User: The target is a bacterial SCP2 domain-containing protein.

Target sequence: MKSEAAIQHYFNQYLPGFMGQPLIKNLLSLSATFWIEIVDQGCWSLTIEKGILTKVTQGVQAGAFGFRLDSETFLAVAQNTLSPQKSFFTGKTKISGNFYEALRTATALEEFFQRYPYPETTMEG

Starting nanobody, numbered sequentially along the chain: EVQLVESGGGLVQAGGFLRLSCELRGSTISSYDMAWFRQAPGKEREFVAGMNRGGTPSEFVKGRFTISRDNAKSTVYLQMSSLKPEDTAIYFCARIEDVEGDGGFFVLAYWGRGTQVTVSS

This is the structural model for those sequences.
Amino acid sequence: MKSEAAIQHYFNQYLPGFMGQPLIKNLLSLSATFWIEIVDQGCWSLTIEKGILTKVTQGVQAGAFGFRLDSETFLAVAQNTLSPQKSFFTGKTKISGNFYEALRTATALEEFFQRYPYPETTMEG
Amino acid sequence: EVQLVESGGGLVQAGGFLRLSCELRGSTISSYDMAWFRQAPGKEREFVAGMNRGGTPSEFVKGRFTISRDNAKSTVYLQMSSLKPEDTAIYFCARIEDVEGDGGFFVLAYWGRGTQVTVSS
Repeated sequence: MKSEAAIQHYFNQYLPGFMGQPLIKNLLSLSATFWIEIVDQGCWSLTIEKGILTKVTQGVQAGAFGFRLDSETFLAVAQNTLSPQKSFFTGKTKISGNFYEALRTATALEEFFQRYPYPETTMEG
Repeated sequence: EVQLVESGGGLVQAGGFLRLSCELRGSTISSYDMAWFRQAPGKEREFVAGMNRGGTPSEFVKGRFTISRDNAKSTVYLQMSSLKPEDTAIYFCARIEDVEGDGGFFVLAYWGRGTQVTVSS
């Protein structure tokens, strides 16, 4: 699956499949609304309420913090081959808005990516 | 040239206490958002705590680690309590930068060399 199609599948199909259920223990204390911009692909806003993903929508949520990264970097994070924090400190992911809440949220989400790595692979060619 | 100097690491027994220091040389520390990260053996760096320029803390290891600062000494502190062997890591201080100065996006631009914390069981 090409990266463009994988990004669309992740946000429109894979990630919404987790809505309405507690994901992992570290997220149970997390309540946040934030957005993820994938360069040249689009932007999606996510809402987590006490560890439960309750909303995935297209677009930037005004007033929320966000992340900007390219498709390659996001898929590496989602597939658990690059940690969210390493993507930030190597300059591959930029942060908009409340920097510390973004870092705290990224740290909390690391366990989600570890437990539920995106199953699409580059081996299908 | 910006320099971040961490100190205060060492060997400590489980249940013990340490205070790490990070001195920002050449600038006033209250002019910057600051963060602490740690890197355990075989693991990636992870966020521990931060303090914005207004003095508001944000702490991921809630209840055990507290961030504070002393503006006169241009130093941010990480007070660590109830230490556990899994807290063993190199602890790094970082200064947060506004990319291109437009307030739109931020990165971590300046890092210290780190200070080793080792917690024995």

All structures and outcomes here come from computational predictions of the binding interface, not from measurements.

The first trial is V107M, in the binder's CDR3, where Val107 rests against the target's Lys94. What happens?

Model: The variant scores below the starting design, which remains the running best. No reliable binding pose emerges with methionine, so there are no new contacts to interpret. Its longer, more flexible side chain may fit less well than compact, branched valine.

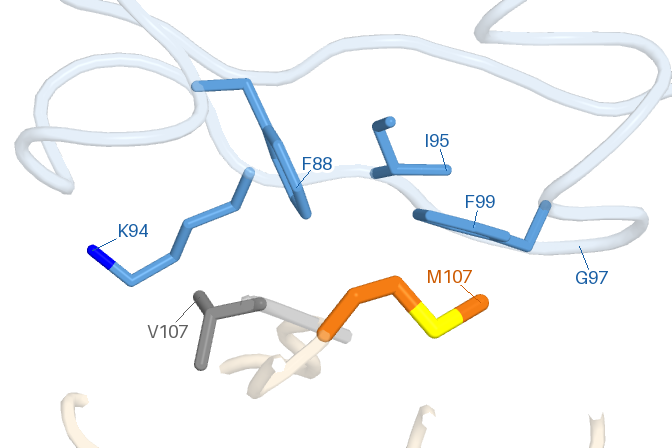
V107M beside the target's Phe88, Lys94, Ile95, Gly97 and Phe99, with the old side chain gray, the new one orange and target residues blue. In every panel, a dashed line is a polar contact in that particular model; the text follows the consensus of the predictions, so the two can differ.

User: What about S58Y+D98Q+F106W? In CDR2, Ser58 touches the target's Tyr100. In CDR3, Asp98 has no consistent partner, while Phe106 lies against the target's Phe99 and forms a backbone-to-backbone hydrogen bond with its Ile95.

Model: Computed binding goes up, and all three mutations enter the running best. Tyr58 still meets Tyr100, and Gln98 still lacks a partner. Trp106 keeps the backbone bond, contacts the target's Ile95, Ser96 and Phe99, and hydrogen-bonds to the backbone of its Gly97. Elsewhere, the binder's Glu44 loses touch with the target's Ser83. The larger aromatic rings plausibly cover more surface, but no mutation can be credited individually.

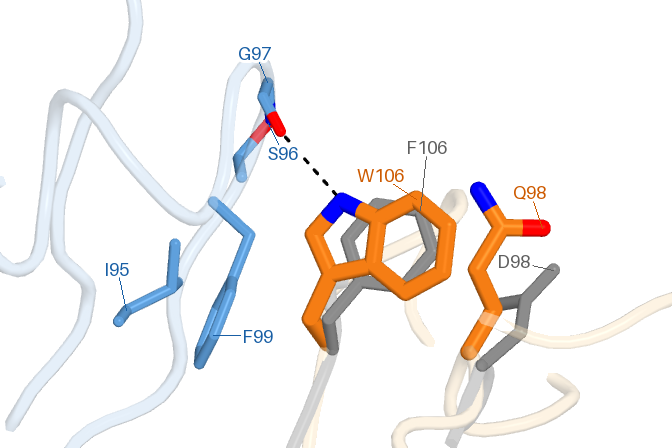
F106W and D98Q, shown with the target's Ile95, Ser96, Gly97 and Phe99.

User: The binder's Tyr58 now sits against the target's Tyr100. How does Y58W compare?

Model: It is predicted to be neutral, so tyrosine stays. Trp58 keeps the Tyr100 contact and also reaches the target's Glu101. Either ring seems to serve here, and the extra reach brings no evident benefit.

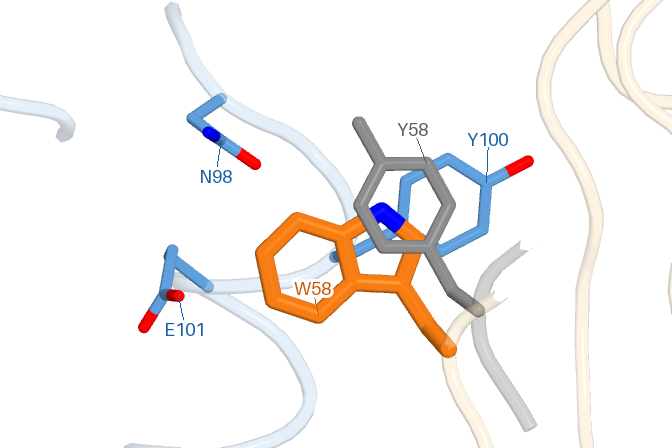
Y58W with the target's Asn98, Tyr100 and Glu101.

User: Ile96, in CDR3, leans on the target's Phe99. What does I96Y do?

Model: Computed binding goes down, and Ile96 is retained. The tyrosine variant cannot be placed on the target with confidence. A bulky ring tipped with a hydroxyl may be hard to accommodate where isoleucine offers a smaller, wholly nonpolar surface to Phe99.

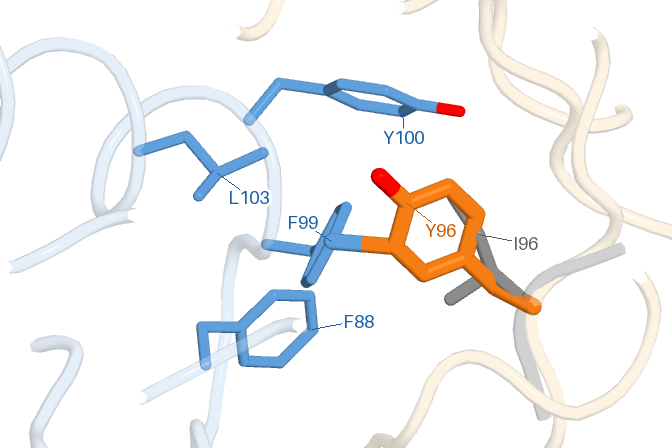
I96Y among the target's Phe88, Phe99, Tyr100 and Leu103.

User: And S31I? Ser31, in CDR1, makes no lasting contact with the target.

Model: This one scores level with the running best and is not carried forward. Ile31 finds no partner either, and a hydrophobic side chain presumably has little to offer when there is no target surface to bury it against.

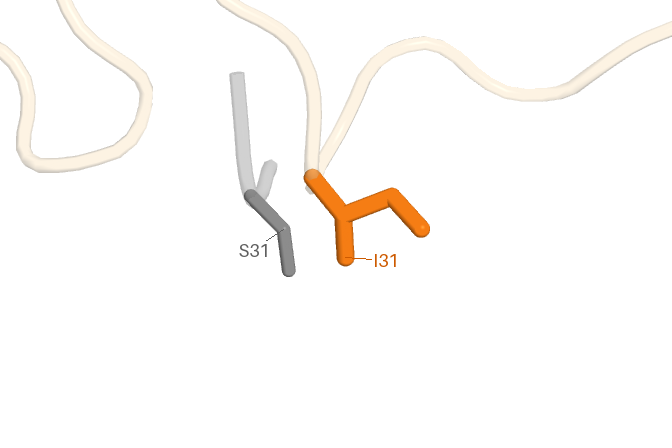
S31I, with no target residue near enough to be drawn.

User: In CDR2, Asn52 touches the target's Tyr100. How does N52S fare?

Model: The mutation is predicted to be beneficial and joins the running best. Ser52 only grazes Tyr100, so added contact does not explain the gain. Perhaps the smaller side chain leaves that ring more room to settle among its other binder neighbors.

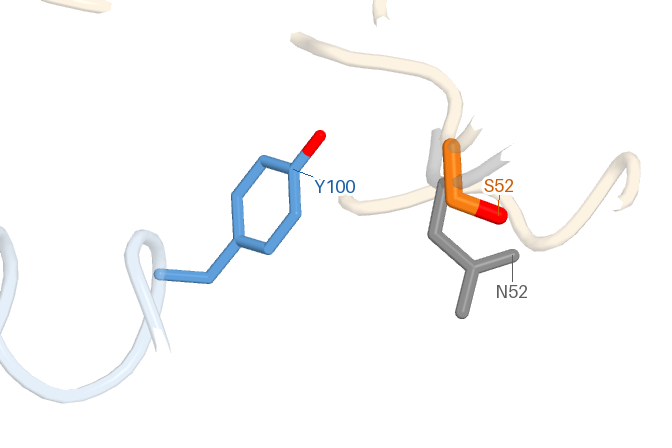
N52S next to the target's Tyr100.

User: Next is F105R, in CDR3. Phe105 lies across the target's Arg68, Lys94, Ile95 and Ser96.

Model: It scores above the running best and is kept. The pose shifts, and Arg105 hydrogen-bonds through its backbone to Ser96 in place of the old ring contacts. The binder's Gln98 gains a hydrogen bond to the target's Gly97 backbone, its Asp102 forms a salt bridge with Lys94, and its Trp106 reaches the target's Trp35.

In exchange, Trp106 gives up its hydrogen bonds to Ile95 and Gly97, and the binder's Asp33 loses its hydrogen bond to the target's Tyr100. The benefit probably comes from this rearrangement, with Trp106 taking over the surface that Phe105 vacates.

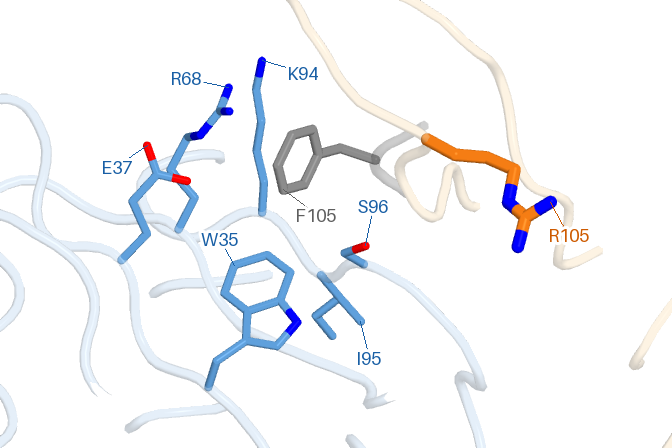
F105R with the target's Trp35, Glu37, Arg68, Lys94, Ile95 and Ser96.

User: The binder's Asp102, also in CDR3, forms salt bridges with the target's Arg68 and Lys94, plus a backbone hydrogen bond to Arg68. What comes of D102L?

Model: The prediction is that it is deleterious, so Asp102 stays. Leu102 merely brushes Arg68, and the salt bridges and hydrogen bond are gone. Leucine is similar in size but uncharged, which suggests that this positive patch favors a negative partner.

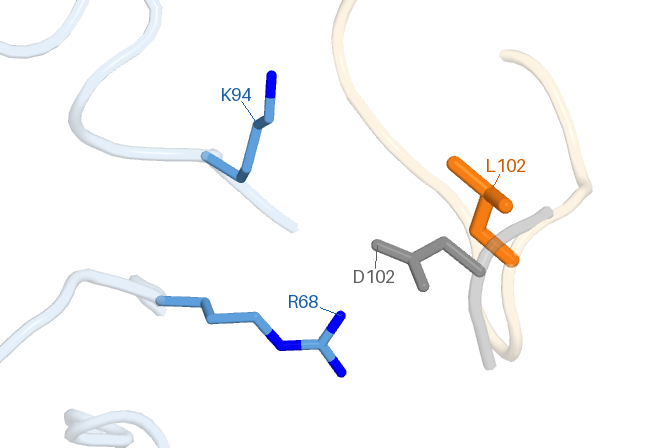
D102L beside the target's Arg68 and Lys94.

User: What about A109L? Ala109, late in CDR3, has no regular contact with the target.

Model: Computed binding rises, making this the new running best. Leu109 nestles against the target's Phe88 and Phe99. The binder's Val107 loses contact with Phe88, and its Phe47 loses a backbone hydrogen bond to the target's Gln85. Leucine likely fills a hydrophobic space that alanine is too short to reach, outweighing those losses.

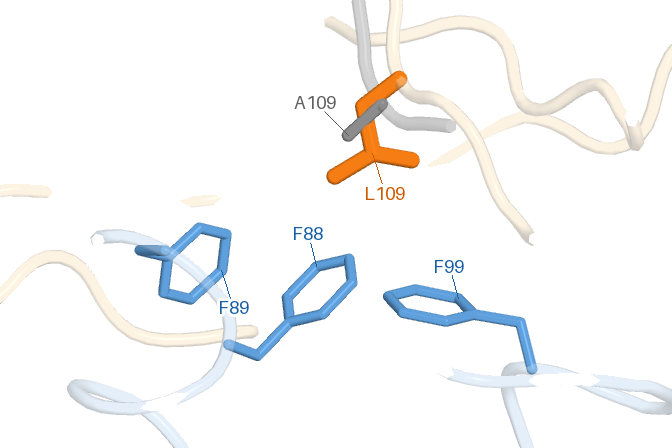
A109L with the target's Phe88, Phe89 and Phe99.

User: With the binder's Leu109 against the target's Phe88 and Phe99, what does L109H do?

Model: It scores far below the running best, and leucine is retained. The prediction settles on no dependable pose. Histidine's polar ring probably suits these phenylalanines poorly, since burying its nitrogens without hydrogen-bond partners is costly.

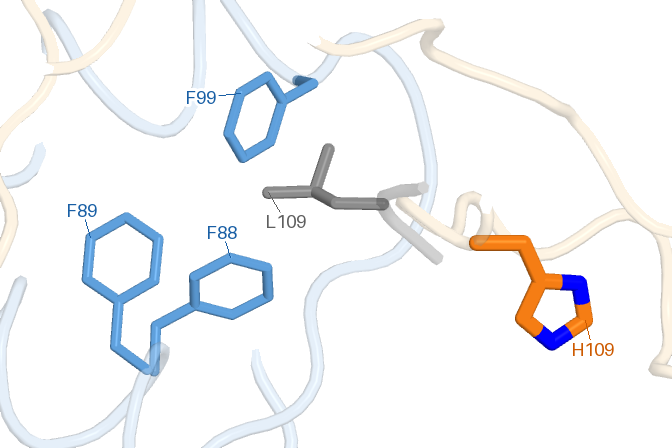
L109H laid onto the earlier design's pose, with the target's Phe88, Phe89 and Phe99.

User: The binder's Gln98 touches the target's Gly97 and hydrogen-bonds to its backbone. How about Q98N?

Model: Computed binding is essentially unchanged, and Gln98 stays. Asn98 in the binder preserves the hydrogen bond, though it no longer rests on Gly97. Either length of amide appears adequate.

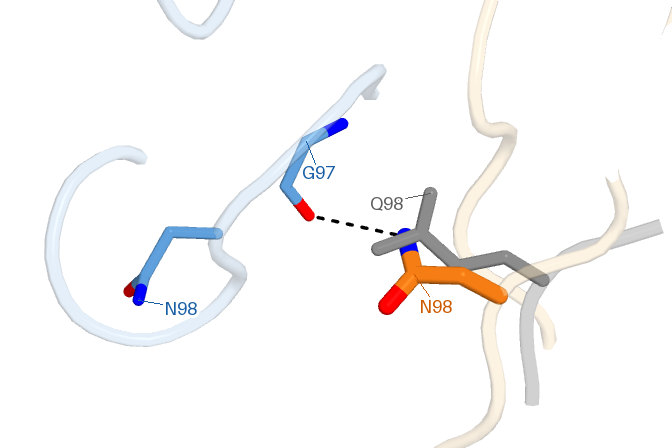
Q98N near the target's Gly97 and Asn98.

User: The binder's Trp106 spreads over the target's Trp35, Arg68, Lys94, Ile95 and Ser96. What is the effect of W106G?

Model: It is predicted to be strongly deleterious and is dropped. Gly106 makes only glancing contact with Lys94. The binder's Gln98 and Asp102 lose their hydrogen bonds to the target's Gly97 and Arg68, and its Glu44 leaves the target's Lys86. The binder's Tyr58 picks up the target's Asn98 and Glu101, and its Phe60 reaches the target's Thr107, but these do not compensate. The tryptophan ring seems both to cover the target's strands and to steady the surrounding loop.

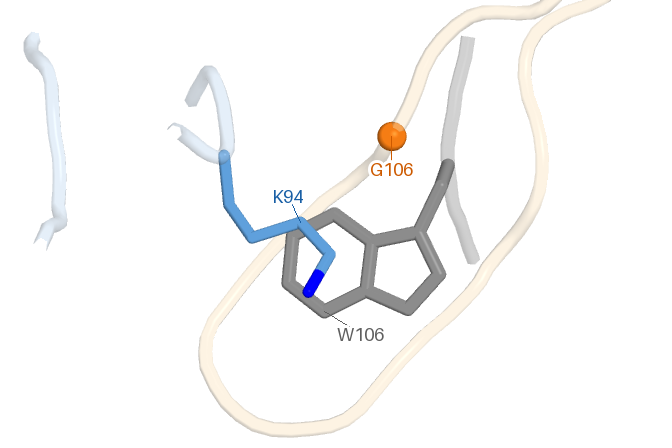
W106G and the target's Lys94, with the old binder laid onto the new pose.

User: And W106L, replacing the same tryptophan on that stretch from the target's Trp35 to Ser96?

Model: Computed binding falls sharply here too, so Trp106 remains. Leu106 holds on to Lys94 alone. The binder's Arg105 and Val107 lose their backbone hydrogen bonds to the target's Ser96 and Ile95, while its Tyr58 gains contact with the target's Glu101. Hydrophobicity by itself is apparently not enough, and the site likely needs a broad, flat ring.

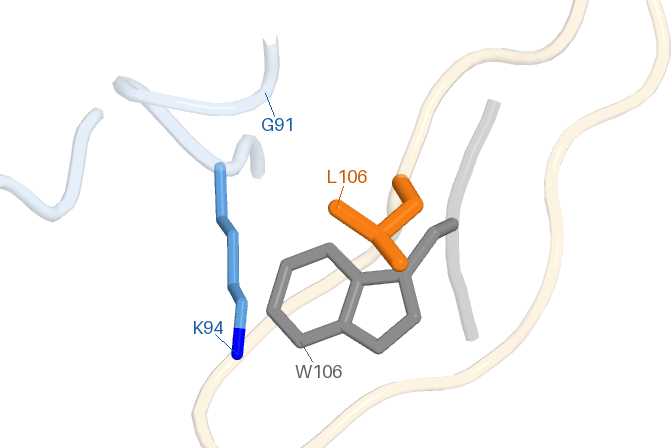
W106L and the target's Gly91 and Lys94, with the old binder laid onto the new pose.

User: What about D33F+M51W+W106F? Asp33 in CDR1 touches the target's Tyr100, and Met51 in CDR2 hydrogen-bonds to it through the backbone. Trp106 covers the target's Trp35, Arg68, Lys94, Ile95 and Ser96.

Model: The combination scores far below the running best, and none of it is kept. No trustworthy pose is found. The new rings at 33 and 51 might crowd Tyr100, or phenylalanine might cover too little at 106, but this trial cannot separate those possibilities.

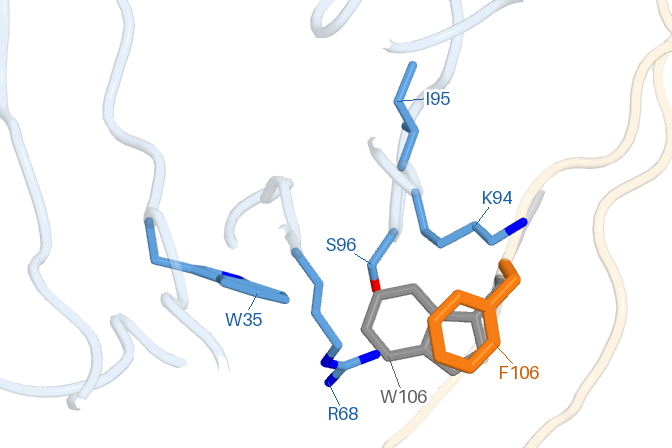
W106F with the target's Trp35, Arg68, Lys94, Ile95 and Ser96.

User: The binder's Arg105 has a backbone hydrogen bond to the target's Ser96. How does R105S turn out?

Model: The change is predicted to be neutral, leaving Arg105 in place. Ser105 makes the same backbone bond. This suggests that the earlier gain from F105R owes more to removing phenylalanine than to adding a positive charge.

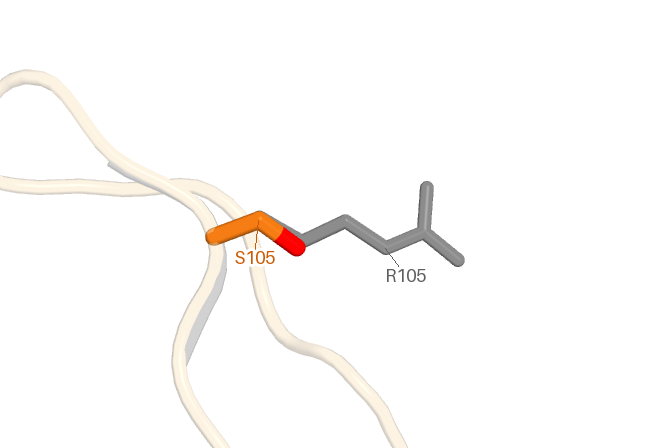
R105S, with no target residue close enough to be shown.

User: The binder's Val107 now pairs backbone to backbone with the target's Ile95 and rests against both Ile95 and Phe99. What happens with V107F?

Model: Computed binding goes down steeply, and valine stays. Phe107 keeps those contacts and adds the target's Ser96, Gly97 and Asn98, but the binder's Gln98 loses its hydrogen bond to Gly97. The ring may be crowding this loop, so touching more residues need not mean a better fit. Together with the methionine result, this points to a preference for a compact side chain.

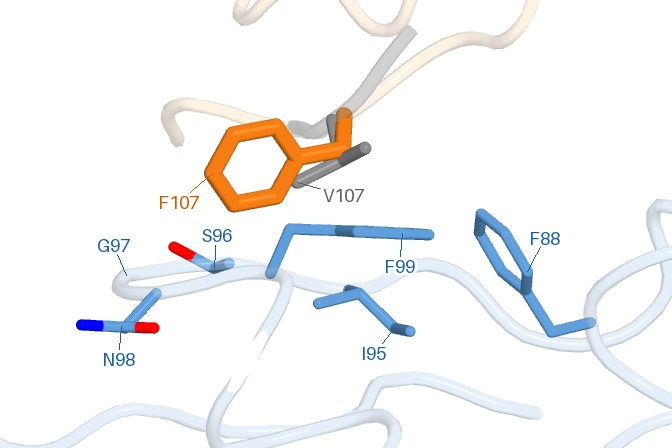
V107F among the target's Phe88, Ile95, Ser96, Gly97, Asn98 and Phe99.

User: Which design is best overall, and what does this target want from a binder?

Model: The best carries N52S+S58Y+D98Q+F105R+F106W+A109L. It scores far above the starting design, and its interface is predicted with confidence.

Final sequence: EVQLVESGGGLVQAGGFLRLSCELRGSTISSYDMAWFRQAPGKEREFVAGMSRGGTPYEFVKGRFTISRDNAKSTVYLQMSSLKPEDTAIYFCARIEQVEGDGGRWVLLYWGRGTQVTVSS

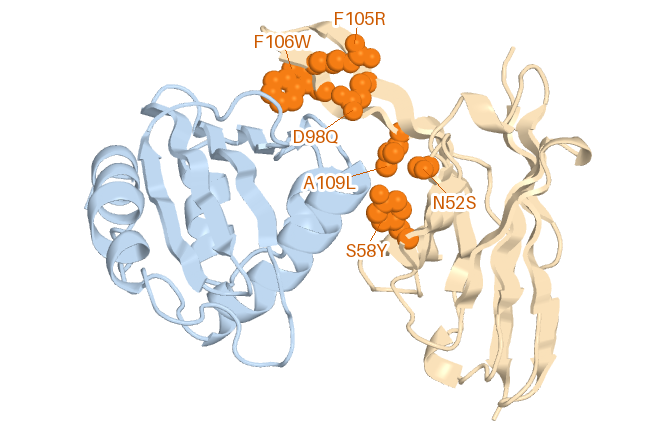
The whole final complex, with the target pale blue, the binder pale orange and side chains that differ from the start as orange spheres.

Along the target's strands, the predictions favor tryptophan at binder position 106 to cover Trp35, Arg68 and Lys94 through Ser96, and a negative charge at 102 beside Arg68 and Lys94. Binder positions 105 and 107 supply backbone hydrogen bonds, with arginine or serine acceptable at 105 and compact valine preferred at 107. Either amide at binder position 98 can bond to the target's Gly97.

Against the target's helical Phe88, Phe89 and Phe99, they favor nonpolar side chains: the binder's Ile96 and Leu109, supported by framework Phe37 and Trp111, which no trial varies. Around the target's Tyr100, the favored arrangement is small serine at binder position 52 and either tyrosine or tryptophan at 58, with backbone hydrogen bonds from the binder's Met34 and Met51.

The predictions argue against shrinking the binder's Trp106 to leucine or glycine, trading the charge at 102 for a hydrophobe, placing polar histidine at 109, and adding bulk at 96 or 107.